# Design review: a nanobody against a bacterial mRNA interferase

The target is an mRNA interferase from Bacteria, and the binder is a nanobody. Both chains are numbered sequentially along the sequences shown, not by an antibody scheme.

Target sequence: MGPHHLGGLEVSYPKRGEIYWINLDPTIGSEIKKVRPCIIISPDAANQSGPLVIVAPITKVEGKKVFFHEIHLPKGTANFPHDSKIKVFQLRCIDKKRIQGKKIGTLPEDLLEFLNEKIRIVTGLY

Starting nanobody: DVQLQASGGGSVQAGGSLRLSCVASQNLSDLDSVGWYRQVPGSQRERVALIIDQFIMYAGSVEGRFTISRDNAKNSIYLQMNNLKPEDSAVYYCRAFKGRAYWGQGTQVTVSS

The predicted pose of the binder on its target:
Amino acid sequence: MGPHHLGGLEVSYPKRGEIYWINLDPTIGSEIKKVRPCIIISPDAANQSGPLVIVAPITKVEGKKVFFHEIHLPKGTANFPHDSKIKVFQLRCIDKKRIQGKKIGTLPEDLLEFLNEKIRIVTGLY
Amino acid sequence: DVQLQASGGGSVQAGGSLRLSCVASQNLSDLDSVGWYRQVPGSQRERVALIIDQFIMYAGSVEGRFTISRDNAKNSIYLQMNNLKPEDSAVYYCRAFKGRAYWGQGTQVTVSS
């Protein structure tokens, strides 16, 4: 039996770079709220072993400038039908129970690399 | 999309200097980031220097010796490389990011001891 099989069943967990609908409510103030697409950014070892993940939410681009703490996702990226942006400053640790449904997409490798650099910036590790 | 033309590589003795240049086909202000990467044969490309908005990041191995800069009027990005060491020998690539990564052709830097 492989390391990911217990009793003949395959164990699944959210992987870094995958995108899910996540309920972010409740929130306060300028925190991003509602059910939103969010990118998993925590490492796979943590994503597999515990109840928590760290995520970055995605919103539509509605005529606004894309700021240093945001990443533009062109229309069609990771199955998004509209131009969107990753809100890198709004990192959030959430319980997996907040995840609603199955994976909606995966961030392309180029964008995931850029996201890594933006995370360094917004956390002061630059 | 974005086209990048890198130049300025060459051979130099350890302790010497080189200046790399990269011309972009678009205004630099329209790009999400610009920077320099390098690669030795058999290894993955590694970040050397990167400009994202007002932030500049350097690889630890080059900090204090290399300086990235940009000239918006010339659509150009530069890498000033001082106090070069043999371990700086690599093919250097400029990169721009706008929705995805765009890469220039490499320019070889060779530092002899």

All structures and binding outcomes here are computed by a model, not measured in a laboratory.

## Round 1: D32Y

The starting design is the first running best. Its D32, in CDR1, rests against F114 on a helix of the target. The mutation replaces this small, negatively charged side chain with a large aromatic one.

It seems that the D32Y variant binds the target far less strongly than the running best, as predicted, so D32 stays. The model finds no placement for Y32 that can be trusted, so there are no new contacts to read. One plausible inference is that the space beside F114 suits a small side chain here and has little room for a tyrosine ring.

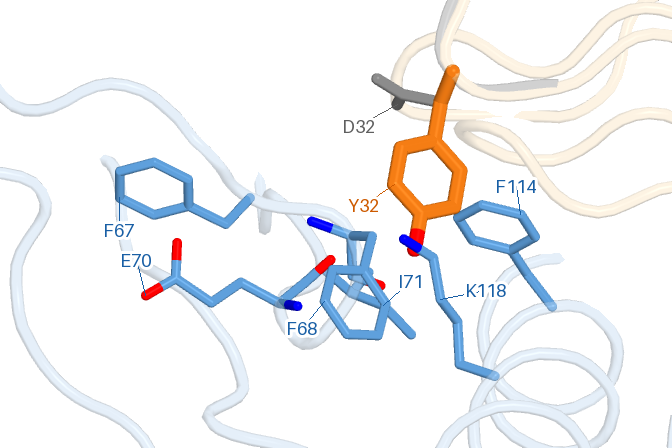
D32Y laid onto the earlier design's pose, with the old side chain in gray, the new one in orange and target residues including F114 and K118 in blue. These views use one predicted model apiece and draw its polar contacts as dashes; some don't hold up in repeat predictions, and the text doesn't count them.

## Round 2: M57R

M57 sits in CDR2, where its flexible, greasy side chain touches the target's E117 and Y126. The mutation keeps a long side chain but gives it a positive charge.

M57R, applied to this binder, yields a tighter binder of the target by the model's prediction. The gain is plain, and M57R is carried forward in the new running best. R57 still reaches Y126 and now also lies along R120, a positive charge near its own. Elsewhere, the binder's R47 gains a salt bridge with E113, I52 picks up Y126, and F55 loses its contact with F68. The contacts pull in both directions, so they don't settle why the change is favorable; the new R47 salt bridge may contribute.

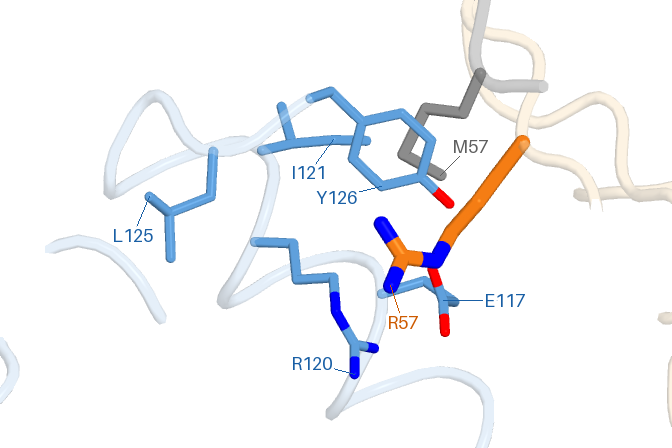
M57R beside the target's E117, R120 and Y126.

## Round 3: F97I and A101K

Both mutations fall in CDR3. F97 lies against D110, L111 and F114 of the target, while A101 touches D110 and hydrogen-bonds to it through its own backbone. F97I swaps an aromatic ring for a smaller, branched greasy side chain, and A101K puts a long positive charge near an acidic residue.

The paired change seems to hurt, and the predicted loss is large. The running best keeps F97 and A101. Neither new side chain has a reliable modelled position, so the expected attraction between K101 and D110 can't be confirmed. Losing the aromatic ring is a possible cause, but this round can't divide the blame between the two mutations.

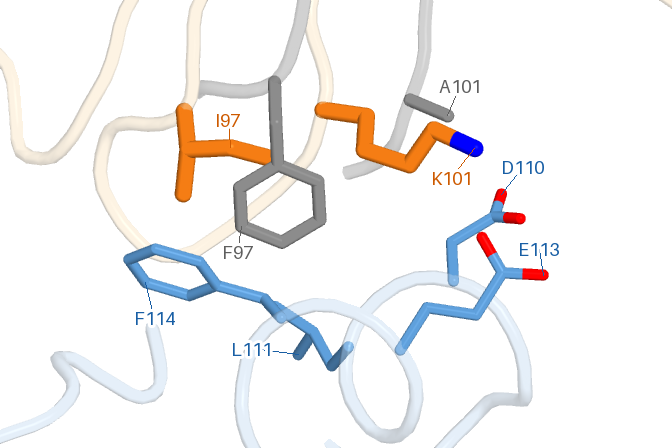
F97I and A101K near the target's D110, L111, E113 and F114.

## Round 4: D53W

D53, in CDR2, forms a salt bridge with the target's K118. The mutation gives up that negative charge for the bulkiest of the natural side chains.

It seems that the D53W variant binds the target far less strongly than the running best, according to the prediction, and D53 is retained. The model doesn't settle on a dependable position for W53. Two things change at once, charge and size, and this round alone can't separate them. Either the lost salt bridge or the added bulk could be responsible.

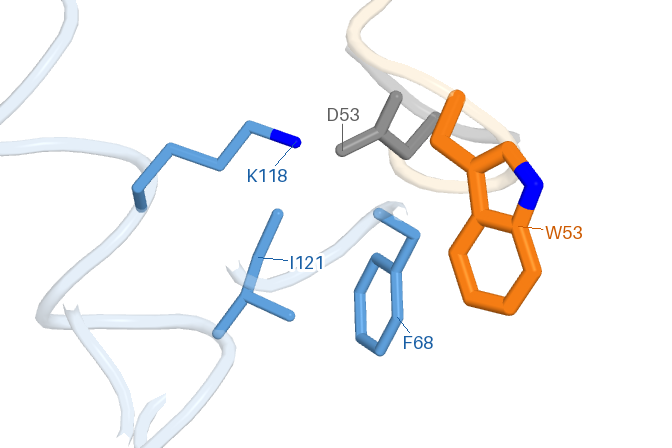
D53W near the target's F68, K118 and I121.

## Round 5: S33L and A101F

S33, in CDR1, touches F114. A101 is again the CDR3 residue that meets D110, with a backbone hydrogen bond and a small contact surface. Both mutations enlarge a small side chain with greasy atoms, and A101F adds an aromatic ring.

S33L with A101F, applied to this binder, yields a much tighter binder of the target, as the model predicts. Both mutations are carried forward. L33 stays against F114. F101 keeps the backbone hydrogen bond to D110 and extends its contact to E113 and F114. The pair gains despite losses elsewhere: Y37 gives up a hydrogen bond to E113, and R47 gives up its salt bridge with E113 and its contact with E117. A likely reason is the larger greasy surface offered to F114, though the two mutations can't be credited separately here.

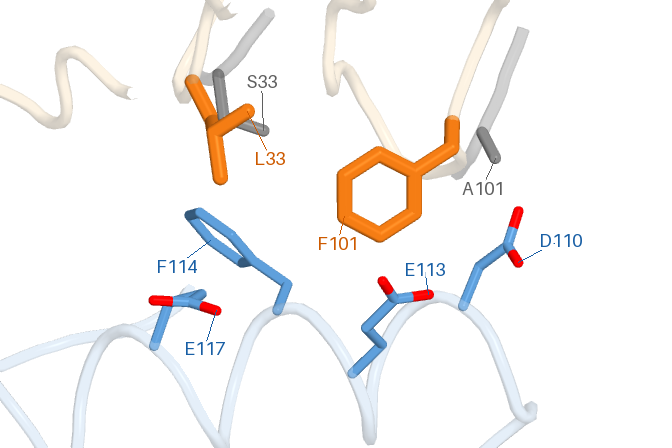
S33L and A101F near the target's D110, E113, F114 and E117.

## Round 6: R95I

R95, at the start of CDR3, makes a salt bridge with the target's E113. The mutation replaces it with a greasy side chain that has no charge.

The R95I change seems to hurt, with a plain predicted loss, and the running best keeps its arginine. I95 makes no steady contact with the target. The simplest inference is that E113 loses a positively charged partner and isoleucine offers nothing in return.

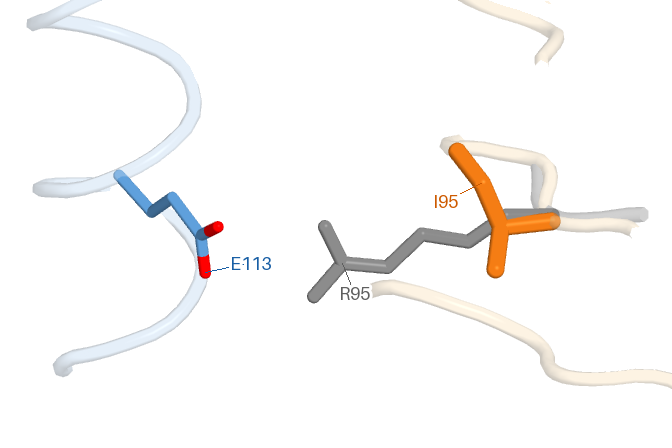
R95I beside the target's E113.

## Round 7: F101L

F101, in CDR3, lies against D110, E113 and F114, and its backbone hydrogen-bonds to D110. Leucine is also greasy, but it is smaller and has no ring.

It seems that the F101L variant binds the target far less strongly than the running best, by prediction, and F101 stays. L101 keeps the backbone hydrogen bond and the contact with D110, but no longer reaches E113 or F114. The hydrogen bond survives, so the likely cause is the lost reach and aromatic surface of the side chain. This also shows that F101 matters in the current design, whatever L33 adds.

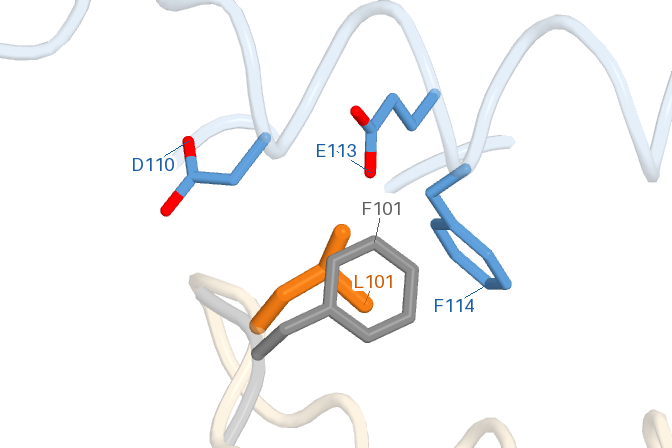
F101L beside the target's D110, E113 and F114.

## Round 8: F97I

This mutation appeared earlier alongside A101K; now it is tried alone, with F101 in place. F97 touches D110, L111 and F114.

F97I, applied to this binder, yields a much looser binder of the target in the model's estimate. The running best doesn't change. I97 keeps only F114. Nearby, F101 loses its backbone hydrogen bond to D110 and its contact with E113, while Y37 gains a hydrogen bond and contact with E113, and I52 gains F114. Those gains don't appear to compensate. The inference is that isoleucine is too small, and lacks the flat ring, to cover what phenylalanine covers.

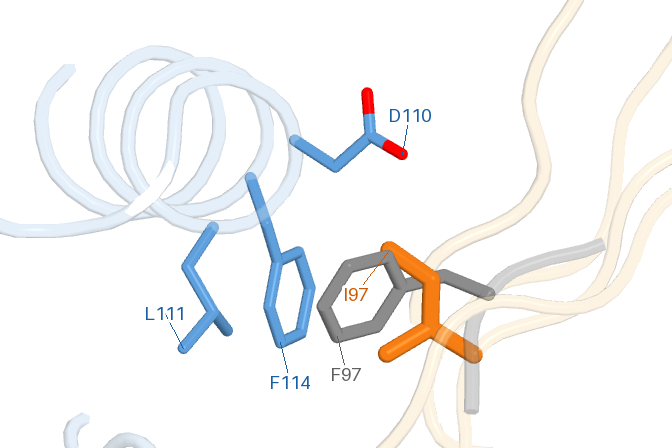
F97I beside the target's D110, L111 and F114.

## Round 9: D53T

D53 still holds its salt bridge with K118. Threonine is close to aspartate in size but carries no charge, so this mutation removes the charge without adding much bulk.

The D53T change seems to do nothing: predicted binding is about the same, and the running best keeps D53. T53 makes only slight contact with F68 and K118. The salt bridge therefore seems to be worth little overall, which makes bulk the likelier problem with the tryptophan tried here earlier.

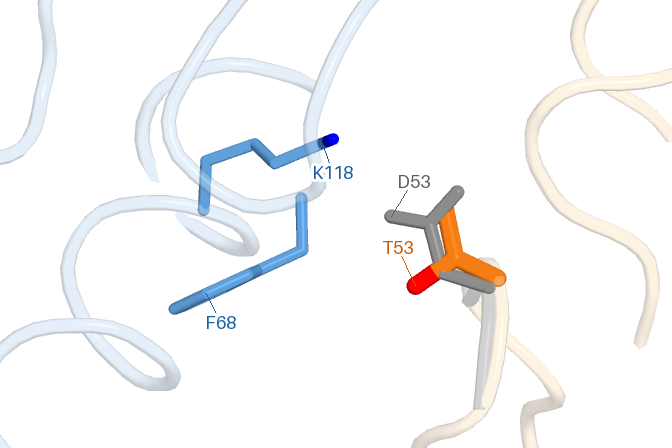
D53T near the target's F68 and K118.

## Round 10: F97D

F97 is tested again, this time with a short, negatively charged side chain in place of the ring that touches D110, L111 and F114.

It seems that the F97D variant binds the target far less strongly than the running best, on the model's prediction, so F97 remains. D97 has no reliable modelled position. Aspartate offers little greasy surface to L111 and F114, and its charge would probably be unwelcome near D110, which is also negative.

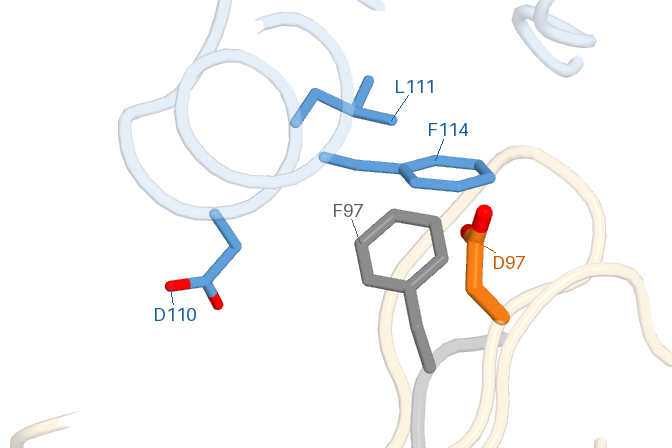
F97D near the target's D110, L111 and F114.

## Round 11: L33I and I52R

L33, in CDR1, touches F114; I52, in CDR2, touches E117 and I121. L33I is a subtle change of shape between two greasy side chains, while I52R brings a long positive charge into a partly greasy spot.

L33I with I52R, applied to this binder, yields a much looser binder of the target, the model predicts. Neither mutation is kept. Neither new side chain is placed with any certainty. I52R is the more drastic change, and a charge facing I121 is a reasonable suspect, but the pair was not separated.

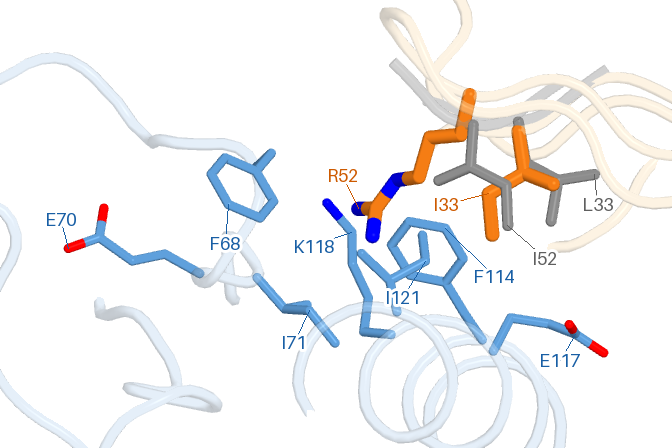
L33I and I52R laid onto the earlier design's pose, near the target's F114, E117 and I121.

## Round 12: I52V

I52 is changed alone this time. It touches E117 and I121, and valine is the same kind of side chain, branched and greasy, but slightly smaller.

The I52V change seems to help. The predicted improvement is plain, and V52 joins the running best. V52 keeps I121, now meets K118 and Y126, and no longer touches E117. A fair inference is that a compact greasy side chain fits this spot a little better.

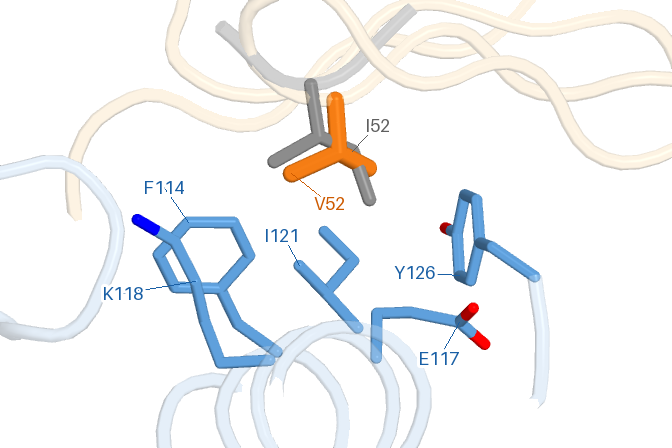
I52V near the target's E117, K118, I121 and Y126.

## Round 13: F55L

F55, in CDR2, touches F68, I121 and Y126, a mostly greasy and aromatic patch of the target. Leucine keeps the greasy character but loses the ring.

It seems that the F55L variant binds the target far less strongly than the running best, as computed, and F55 stays. L55 still meets I121 and Y126 but not F68, and V52 loses its contact with Y126. The aromatic ring probably provides a reach and surface that leucine can't match.

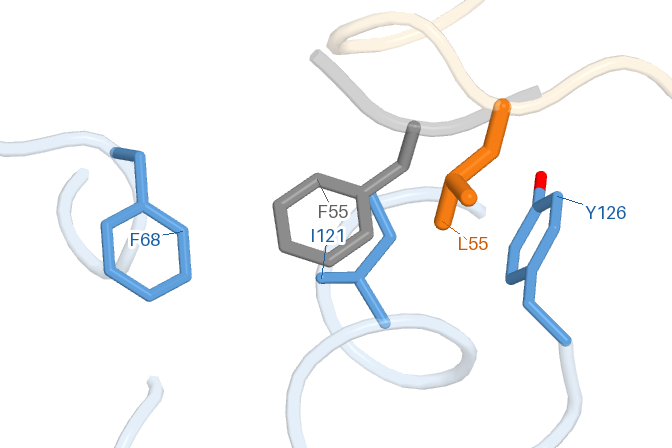
F55L near the target's F68, I121 and Y126.

## Round 14: F55I and F97Y

Two aromatic positions change together. F55 touches F68, I121 and Y126; F97 touches D110, L111 and F114. F55I removes a ring, while F97Y keeps the ring and adds a polar hydroxyl.

F55I with F97Y, applied to this binder, yields a much looser binder of the target by prediction, and both phenylalanines are retained. I55 loses F68, as leucine did, and V52 again loses Y126. Y97 keeps all three of its predecessor's contacts, and L33 gains E117. The contacts point toward F55I as the likelier cause, but F97Y was not tested alone and can't be cleared.

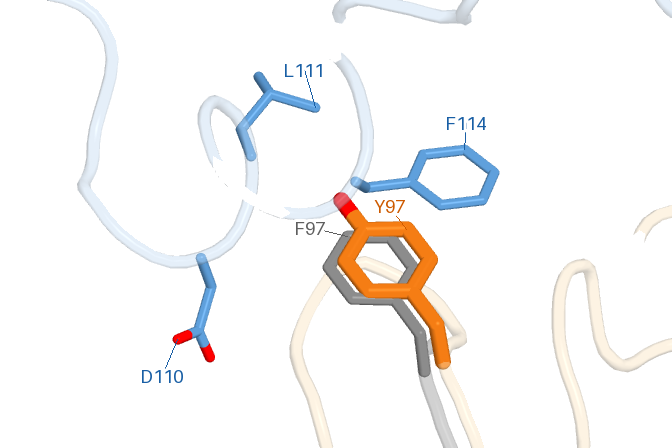
F97Y, from the round paired with F55I, near the target's D110, L111 and F114.

## Round 15: I56V

I56, in CDR2, makes only a marginal contact with Y126. Valine is slightly smaller and otherwise much alike.

The I56V change seems to do nothing to predicted binding, and the running best keeps I56. V56 has the same faint contact with Y126. A small trim at the edge of the interface would be expected to matter little.

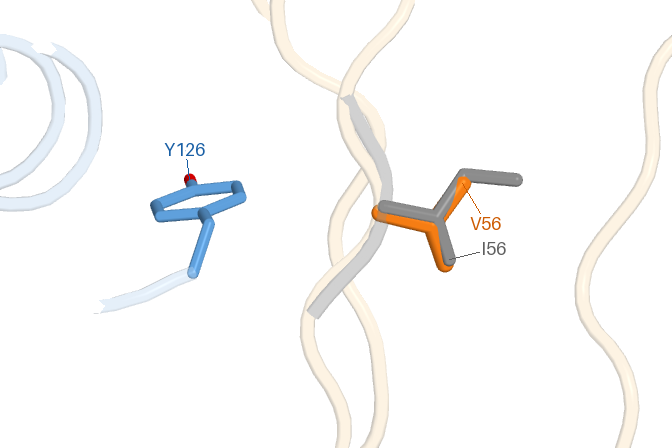
I56V near the target's Y126.

## Round 16: R57Y

R57 now makes a salt bridge with E117 and touches R120 and Y126, with its own charge close to that of R120. Tyrosine removes the charge but keeps a large side chain.

It seems that the R57Y variant binds the target about as strongly as the running best, in the model's view, and R57 is kept. Y57 touches only Y126, while the binder's R47 moves into contact with R120. Losing the salt bridge with E117 may be offset by losing the repulsion from R120.

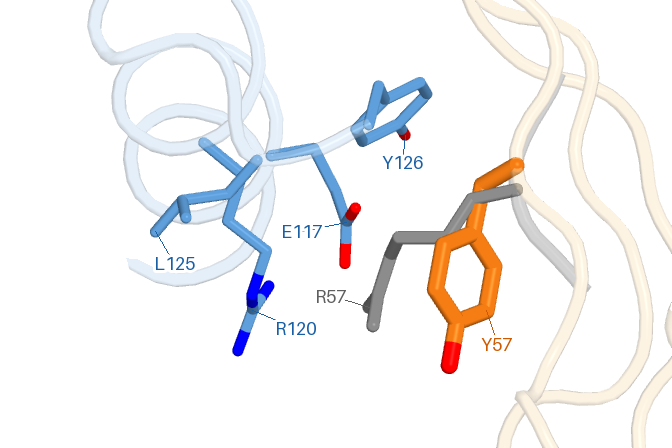
R57Y near the target's E117, R120 and Y126.

## Round 17: L33S

This mutation returns L33, which touches F114, to the serine of the starting design, while F101 stays.

L33S, applied to this binder, yields a looser binder of the target, the model predicts, by a plain margin. L33 stays. S33 still touches F114, and V52 gains a contact there too. Leucine's larger greasy surface probably suits F114 better than small, polar serine. The result also suggests that L33 contributes in its own right.

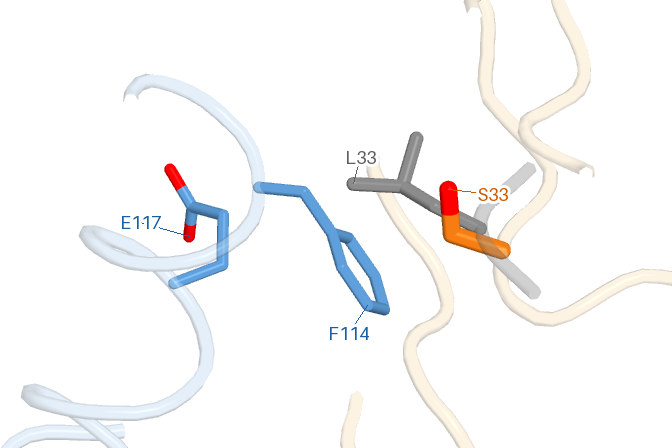
L33S near the target's F114 and E117.

## Round 18: R57D

R57 once more starts with its salt bridge to E117 and its contacts with R120 and Y126. Aspartate reverses the charge and shortens the side chain.

The R57D change seems to hurt, with a plain predicted loss, and R57 is retained. D57 makes a salt bridge with R120 and still touches Y126, but its negative charge now sits close to E117. L33 gains a contact with E117. Repulsion from E117 and a shorter reach are both plausible reasons, and the new salt bridge doesn't appear to make up for them.

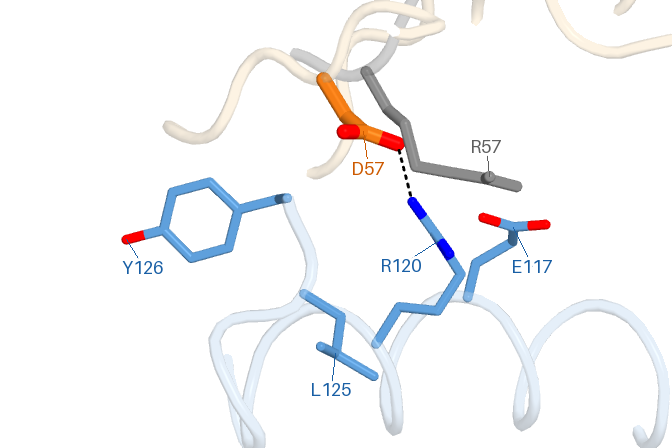
R57D near the target's E117, R120 and Y126.

## The final design

The overall best is the design that came out of the I52V round. It carries S33L, I52V, M57R and A101F, and is predicted to bind far more strongly than the starting nanobody.

Final nanobody: DVQLQASGGGSVQAGGSLRLSCVASQNLSDLDLVGWYRQVPGSQRERVALIVDQFIRYAGSVEGRFTISRDNAKNSIYLQMNNLKPEDSAVYYCRAFKGRFYWGQGTQVTVSS

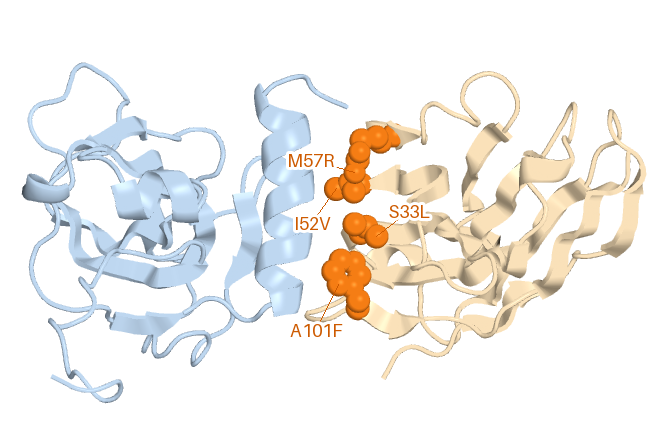
The whole final complex, with the target in pale blue, the binder in pale orange and the side chains that differ from the start as orange spheres.

## What this target wants from a binder

The predictions favor a largely greasy, aromatic interface with a few charges at chosen points. In CDR3, F97 and F101 carry much of it, against D110, L111, E113 and F114. Phenylalanine is the best side chain tried at both. Isoleucine and aspartate fail at 97, leucine fails at 101, and tyrosine at 97 remains unresolved because it was tried only alongside F55I.

In CDR2, position 55 also favors phenylalanine, which reaches F68 as well as I121 and Y126. Position 52 favors compact, greasy valine over isoleucine; arginine failed there, but only in a pair. In CDR1, leucine at 33 is favored over serine against F114, while D32 is best left small, since tyrosine is predicted to be costly.

Among the charges, R95 opposite E113 is worth keeping. At 57, arginine is favored over methionine, tyrosine is predicted to do as well, and a negative charge beside E117 is best avoided. At 53, aspartate and threonine are equivalent, so the salt bridge with K118 seems dispensable, but tryptophan should be avoided. Position 56 tolerates valine and offers little to gain from so small a change.